# Nanobody variants against an ATP synthase delta/epsilon subunit protein

The target is the ATP synthase F1 complex delta/epsilon subunit N-terminal domain-containing protein from Saganbacteria.

Target sequence: MSLFDLKIWSVEGEIFAGRASLLKLKAVDGELEILTGHIPYINALSAGKIEFVKEDGNKMVLQADSGFVKVEKNNHVYVFIQTPICVG

Starting nanobody (VHH), numbered sequentially along the chain: EVQLVESGGGLVQPGGSLRLSCAASGFTINKYSIAWFRQAPGKEREGVSGIITLVGSTYYADSVKGRFTISSDNAKNTVYLQMNSLRPEDTAVYYCARKKRPLALPRDPYYYGYWGKGTLVTVSS

All structures and binding effects described here are computational predictions rather than measurements.

## S57G

S57G, in CDR2, is predicted to impair binding relative to the starting design, which serves as the initial reference. Binder S57 forms a hydrogen bond with the backbone of target I15, and the glycine variant cannot be placed reliably on the target. Losing the hydroxyl and loosening the loop may both contribute.

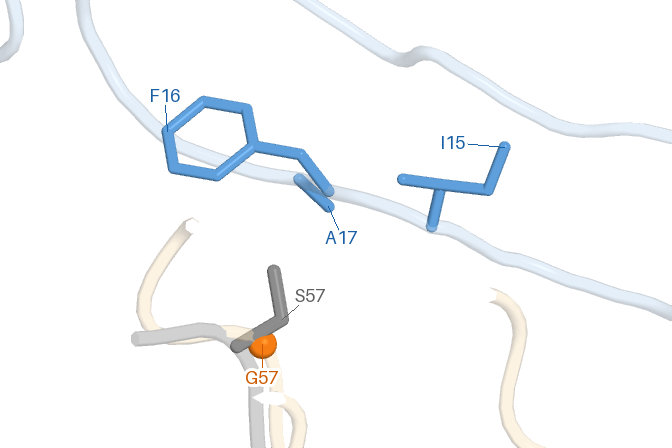
S57G near target I15, F16 and A17, with the old side chain gray, the new one orange and target residues blue, as in all close-ups. These views use one predicted model apiece and draw its polar contacts as dashes; the text counts only contacts that most of the models share.

## L103W

The CDR3 mutation L103W ranks lower than the reference. Binder L103 lies against target I15, P84 and C86, a largely nonpolar surface suited to leucine. With tryptophan the binding mode becomes uncertain, suggesting that the indole ring is too bulky here.

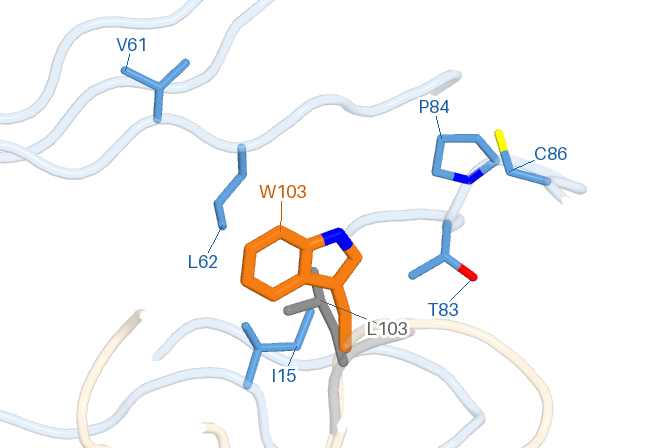
L103W with target I15, V61, L62, T83, P84 and C86.

## V55L

V55L, in CDR2, is predicted to be neutral and is not retained. Binder V55 contacts target F52 and M60, whereas leucine contacts I15 and M60. The hydrogen bond to the backbone of target K54 or its side chain persists as a main-chain-mediated link. Trading one hydrophobic partner for another may explain the lack of change.

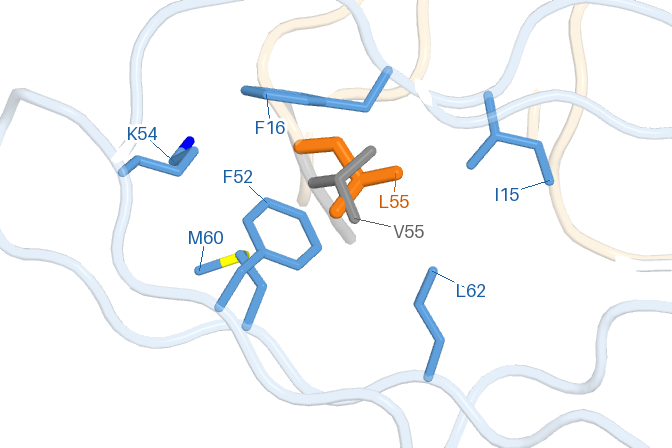
V55L with target I15, F16, F52, K54, M60 and L62.

## K31M/S57F/R101Y

K31M/S57F/R101Y, spanning all three CDRs, is predicted to be deleterious. In the reference, binder K31 grazes target C86, S57 bonds to the I15 backbone, and R101 forms a salt bridge with target E12. The variant has no well-defined docking position. Phenylalanine cannot supply the serine's hydrogen bond, nor tyrosine the arginine's charge, but the individual effects are unresolved.

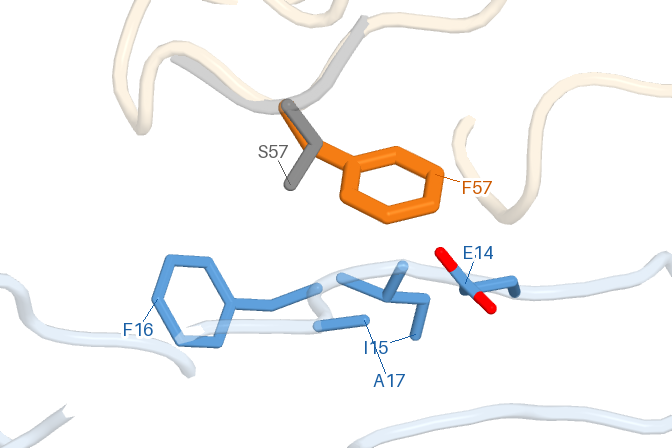
S57F, with the variant overlaid on the reference pose, near target E14, I15, F16 and A17.

## P102L

In CDR3, P102L is predicted to impair binding. Binder P102 rests against target C86, and the leucine variant yields no dependable complex. The longer, branched side chain may crowd this part of the interface.

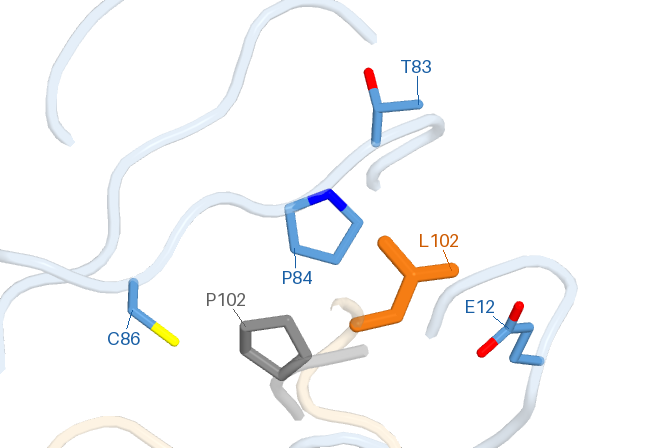
P102L with target E12, T83, P84 and C86.

## P106R

P106R, also in CDR3, ranks lower. Binder P106 makes only marginal contact with target E12. Although arginine could in principle pair with that glutamate, the variant's placement is unreliable. Proline may help shape the loop, a role the contacts alone cannot establish.

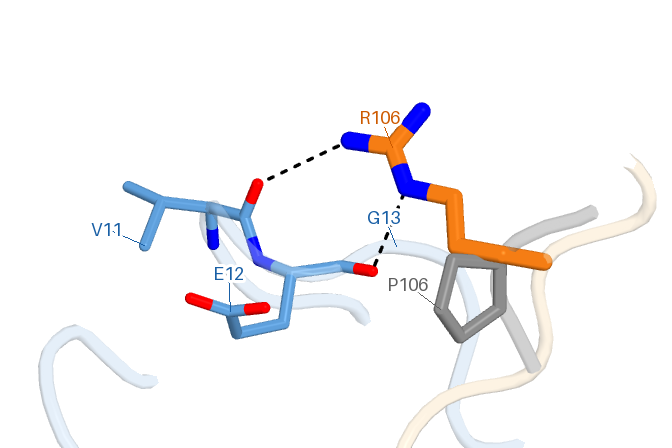
P106R with target V11, E12 and G13.

## S57A/R101L/L103F

The combination S57A/R101L/L103F is predicted to be deleterious. It removes the binder hydroxyl that bonds to target I15 and the charge that pairs with target E12, and puts a ring where leucine meets target I15, P84 and C86. No clear binding mode emerges. The result agrees with the single mutations at positions 57 and 103, but cannot be assigned to any one change.

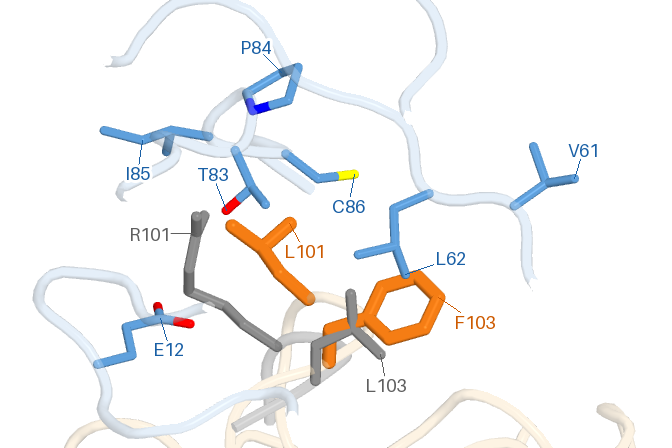
L103F and R101L with target E12, V61, L62, T83, P84, I85 and C86.

## L54Y

The CDR2 mutation L54Y is predicted to improve binding. Binder L54 contacts target C86, whereas tyrosine lies against target M60 and V87 and forms a hydrogen bond with the backbone of V61. Binder K31 and L103 also gain contact with V87. Tyrosine plausibly suits this site because its ring covers nonpolar side chains while its hydroxyl can reach the backbone of a strand. This variant becomes the reference.

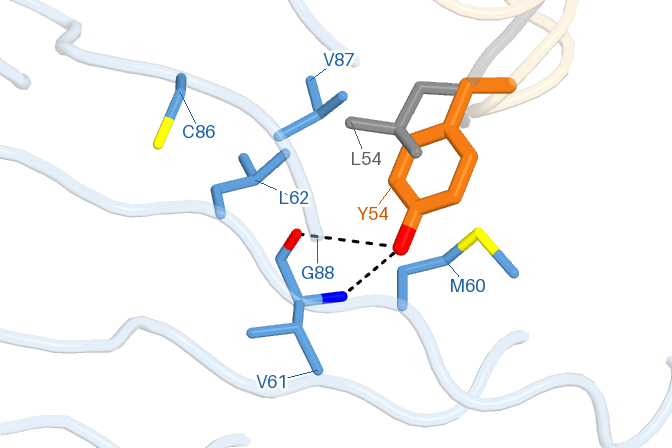
L54Y with target M60, V61, L62, C86, V87 and G88.

## V55L/A104S/D108E

V55L/A104S/D108E ranks higher than the L54Y reference. In CDR2, V55 contacts target F16, while leucine extends across I15, F16, M60 and L62 and keeps the backbone hydrogen bond with target K54. In CDR3, serine preserves the contacts of A104 with target E12 and G13 and adds a hydrogen bond to E12. Neither residue at binder position 108 engages the target consistently.

Broader hydrophobic coverage and the added hydrogen bond are both plausible contributors. Because V55L alone was neutral before Y54 was present, any benefit from it may depend on context. All three mutations are carried forward.

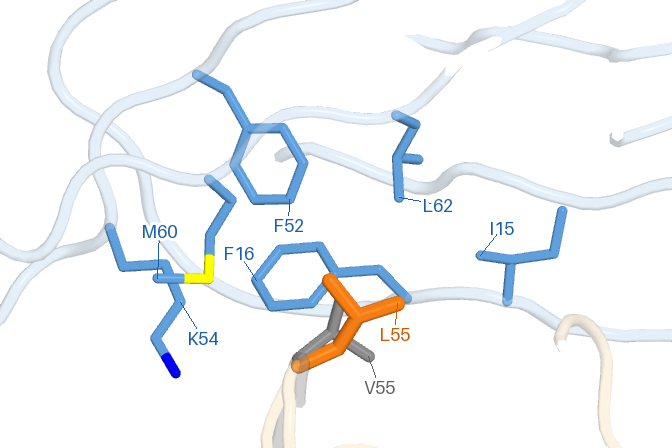
V55L with target I15, F16, F52, K54, M60 and L62.

## K99E/S104A/L105Y

The CDR3 variant K99E/S104A/L105Y is predicted to be strongly deleterious. In the reference, binder K99 forms a salt bridge with target E12, S104 bonds to the same glutamate, and L105 pairs backbone to backbone with target E14. The variant's position on the target is uncertain. Placing a negative charge near E12 while removing a hydrogen-bond donor is a likely cause, although tyrosine could also disturb the backbone pairing.

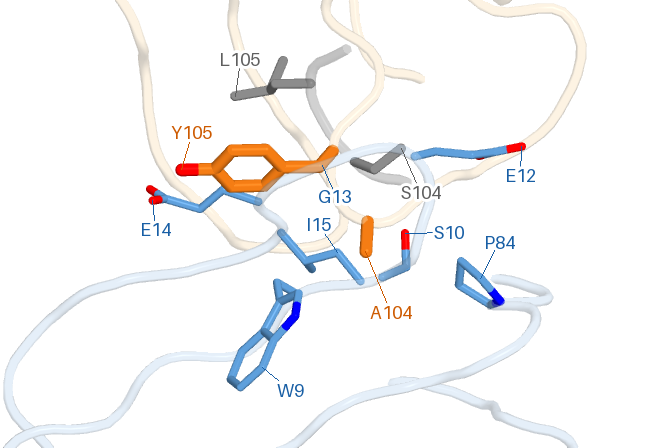
S104A and L105Y, with the variant overlaid on the reference pose, near target W9, S10, E12, G13, E14, I15 and P84.

## Y54L/L55V/P102G

Y54L/L55V/P102G ranks far lower. The CDR2 reversions remove the tyrosine that engages target M60, V61 and V87 and shorten the leucine that covers target I15, F16, M60 and L62. Glycine replaces a CDR3 proline that now only brushes target I85 and C86. The complex cannot be modelled with confidence, and this variant alone does not separate the three effects.

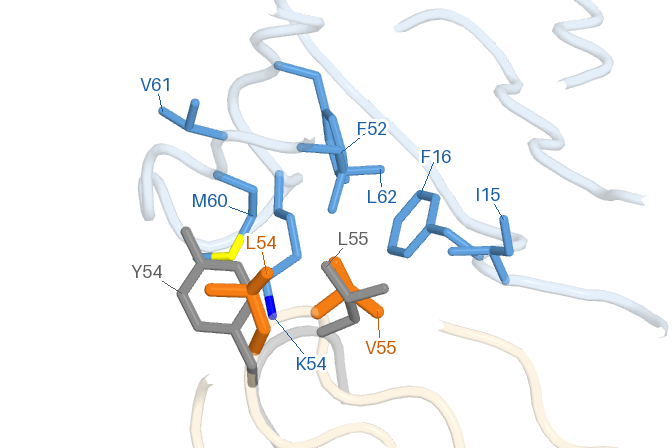
L55V and Y54L with target I15, F16, F52, K54, M60, V61 and L62.

## P102G

On its own, P102G is predicted to be beneficial. Proline's light contact with target I85 and C86 gives way to equally light contact with T83, P84 and I85. Binder K99 loses its close packing with target E12, and L103 loses contact with target I15 and P84, so the contacts do not explain the gain. Glycine may let CDR3 settle more comfortably, consistent with the poorer result for bulky leucine.

This outcome also implicates the paired CDR2 reversions in the preceding variant's decline. P102G joins the reference.

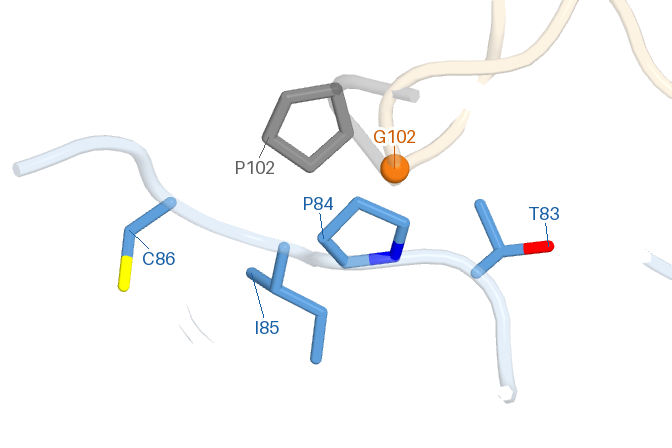
P102G with target T83, P84, I85 and C86.

## Y111R

Y111R, in CDR3, is predicted to impair binding severely. Binder Y111 lies against target E12, and arginine keeps that contact while adding a salt bridge. Elsewhere, binder Y54 and L103 both lose target V87, and Y54 gains target C86 and G88. The new charge pair evidently does not ensure a better design, perhaps because the aromatic ring supports the arrangement of the wider interface.

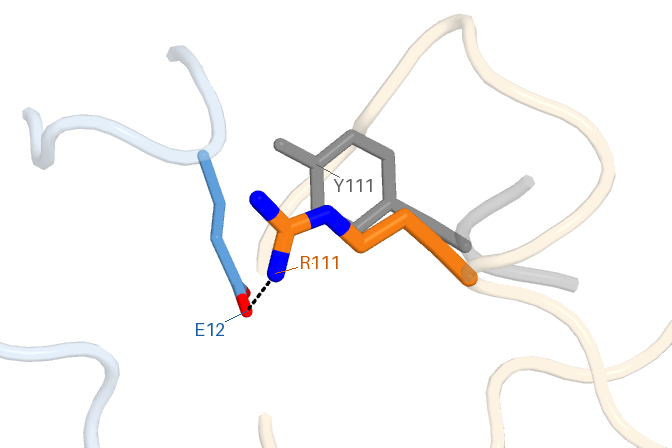
Y111R with target E12.

## P106K

P106K ranks far below the reference. Where binder proline hardly reaches target E12, lysine presses against it and bonds to its backbone. Binder S104 gains packing with E12, while Y111 loses it. The added contacts do not account for the decline. Together with P106R, the result suggests that this position needs proline's constraint or tolerates long cationic side chains poorly.

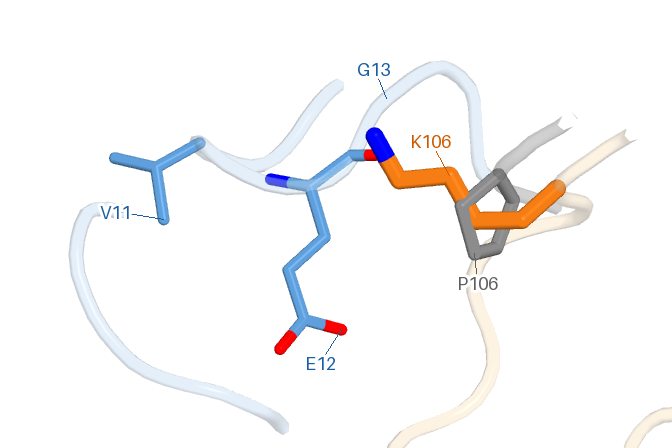
P106K with target V11, E12 and G13.

## I52F

The CDR2 mutation I52F is predicted to be strongly deleterious. Binder I52 makes only slight contact with target I15 in the reference, and phenylalanine leaves the docking unresolved. A light contact need not mean spare room, and the rigid ring may displace neighbouring binder residues.

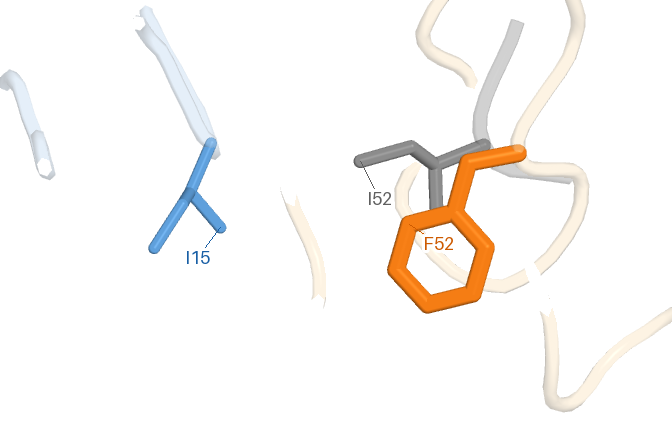
I52F with target I15.

## L55W

For L55W, the prediction is a large impairment of binding. Binder L55 fits among target I15, F16, M60 and L62, with its backbone bonded to target K54. The tryptophan variant has no reliable placement. A site that accepts valine and leucine probably lacks space for an indole.

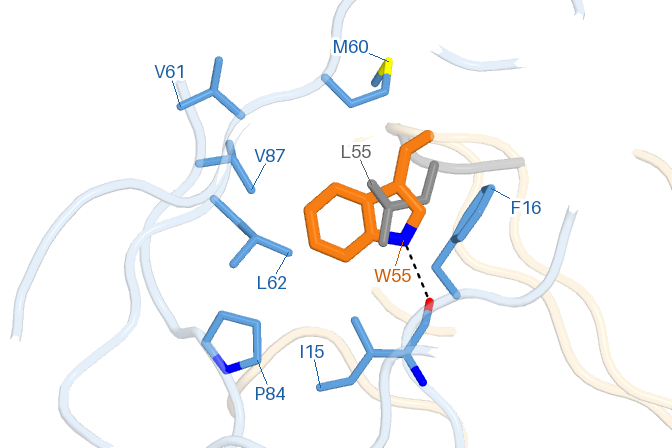
L55W with target I15, F16, M60, V61, L62, P84 and V87.

## Y54F/L105K/Y111T

Y54F/L105K/Y111T ranks much lower. Phenylalanine lacks the hydroxyl with which binder Y54 can bond to the target V61 backbone. Lysine introduces charge where L105 pairs with the target E14 backbone, and threonine removes the ring that lies against target E12. The binding mode is indeterminate, and any of these changes could contribute.

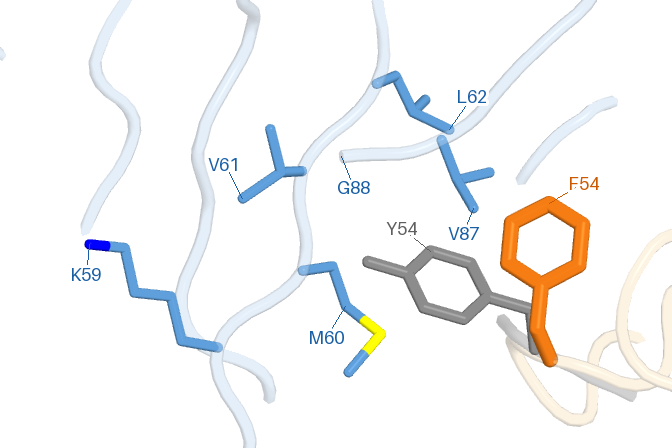
Y54F, with the variant overlaid on the reference pose, near target K59, M60, V61, L62, V87 and G88.

## I52L/T58S/K99Y

I52L/T58S/K99Y is predicted to impair binding substantially. In CDR2, binder I52 and T58 only skim target I15 and E14, respectively, while K99 in CDR3 forms a salt bridge with target E12. No dependable complex is obtained. Loss of that salt bridge is a reasonable explanation, consistent with the variant containing K99E, although K99 is never mutated alone.

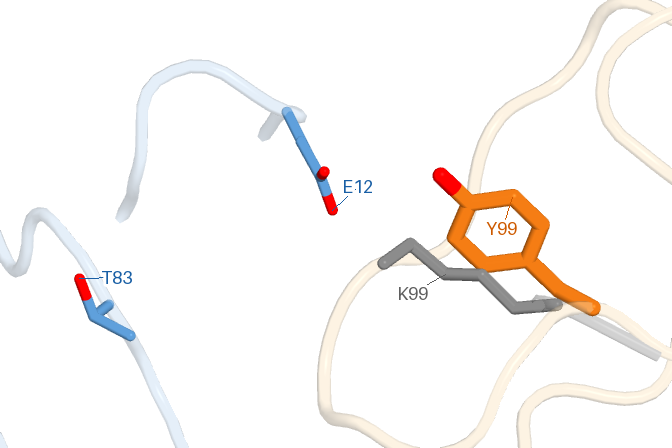
K99Y with target E12 and T83.

## Y110E

Y110E, in CDR3, is predicted to improve binding. Neither tyrosine nor glutamate at this position makes persistent contact with the target. Binder I52 gains firmer contact with target I15, and L103 loses target V87. These shifts do not clearly explain the gain, which may arise indirectly through loop conformation. The mutation is retained.

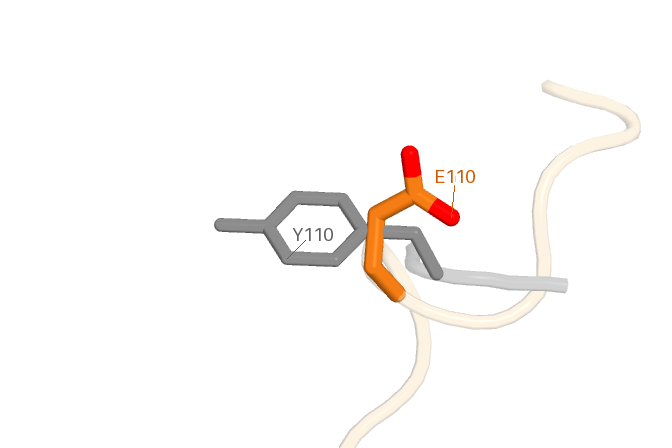
Y110E, with no target residue close enough to be drawn.

## Final design and target preferences

The best design carries L54Y/V55L/P102G/A104S/D108E/Y110E. It ranks far higher than the starting nanobody, and its interface is predicted with confidence.

Final sequence: EVQLVESGGGLVQPGGSLRLSCAASGFTINKYSIAWFRQAPGKEREGVSGIITYLGSTYYADSVKGRFTISSDNAKNTVYLQMNSLRPEDTAVYYCARKKRGLSLPREPEYYGYWGKGTLVTVSS

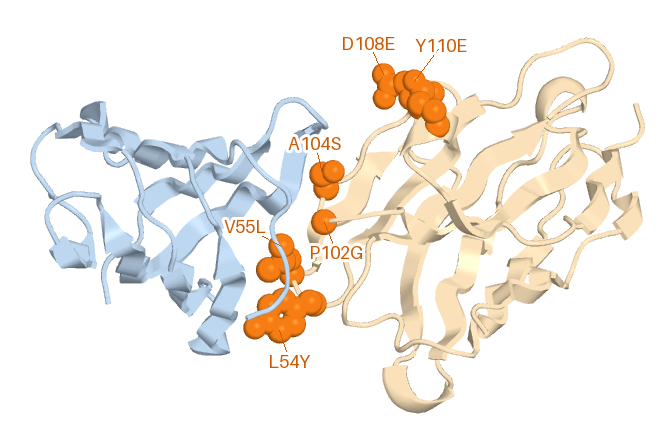
The final complex, with the target pale blue, the binder pale orange and side chains that differ from the start shown as orange spheres.

In CDR2, the predictions favor closely fitted hydrophobic side chains supported by hydrogen bonds. Binder Y54 covers target M60, L62 and V87 and bonds to the V61 backbone. A medium-sized aliphatic residue suits position 55, where leucine contacts target I15, F16, F52, M60 and L62 and bonds through its backbone to target K54. Binder I52 meets the side chain of target I15, while the small, polar S57 bonds to its backbone.

In CDR3, the favored arrangement surrounds target E12 with a positive charge at K99, a hydroxyl at S104 and an aromatic ring at Y111. Binder L103 contacts target I85 and C86, and the backbones of L103 and L105 pair with those of target I85 and E14, respectively. R101 now rests against target P84 instead of bridging to E12. Glycine is preferred at 102, proline at 106 and, away from the interface, glutamate at 110.

The predictions argue against large aromatic residues at binder positions 52, 55 and 103, leucine at 102, and removal of the S57 hydroxyl or, less certainly, the K99 charge. They also disfavor extra positive charges at 106 or 111, even when these make new bonds to target E12.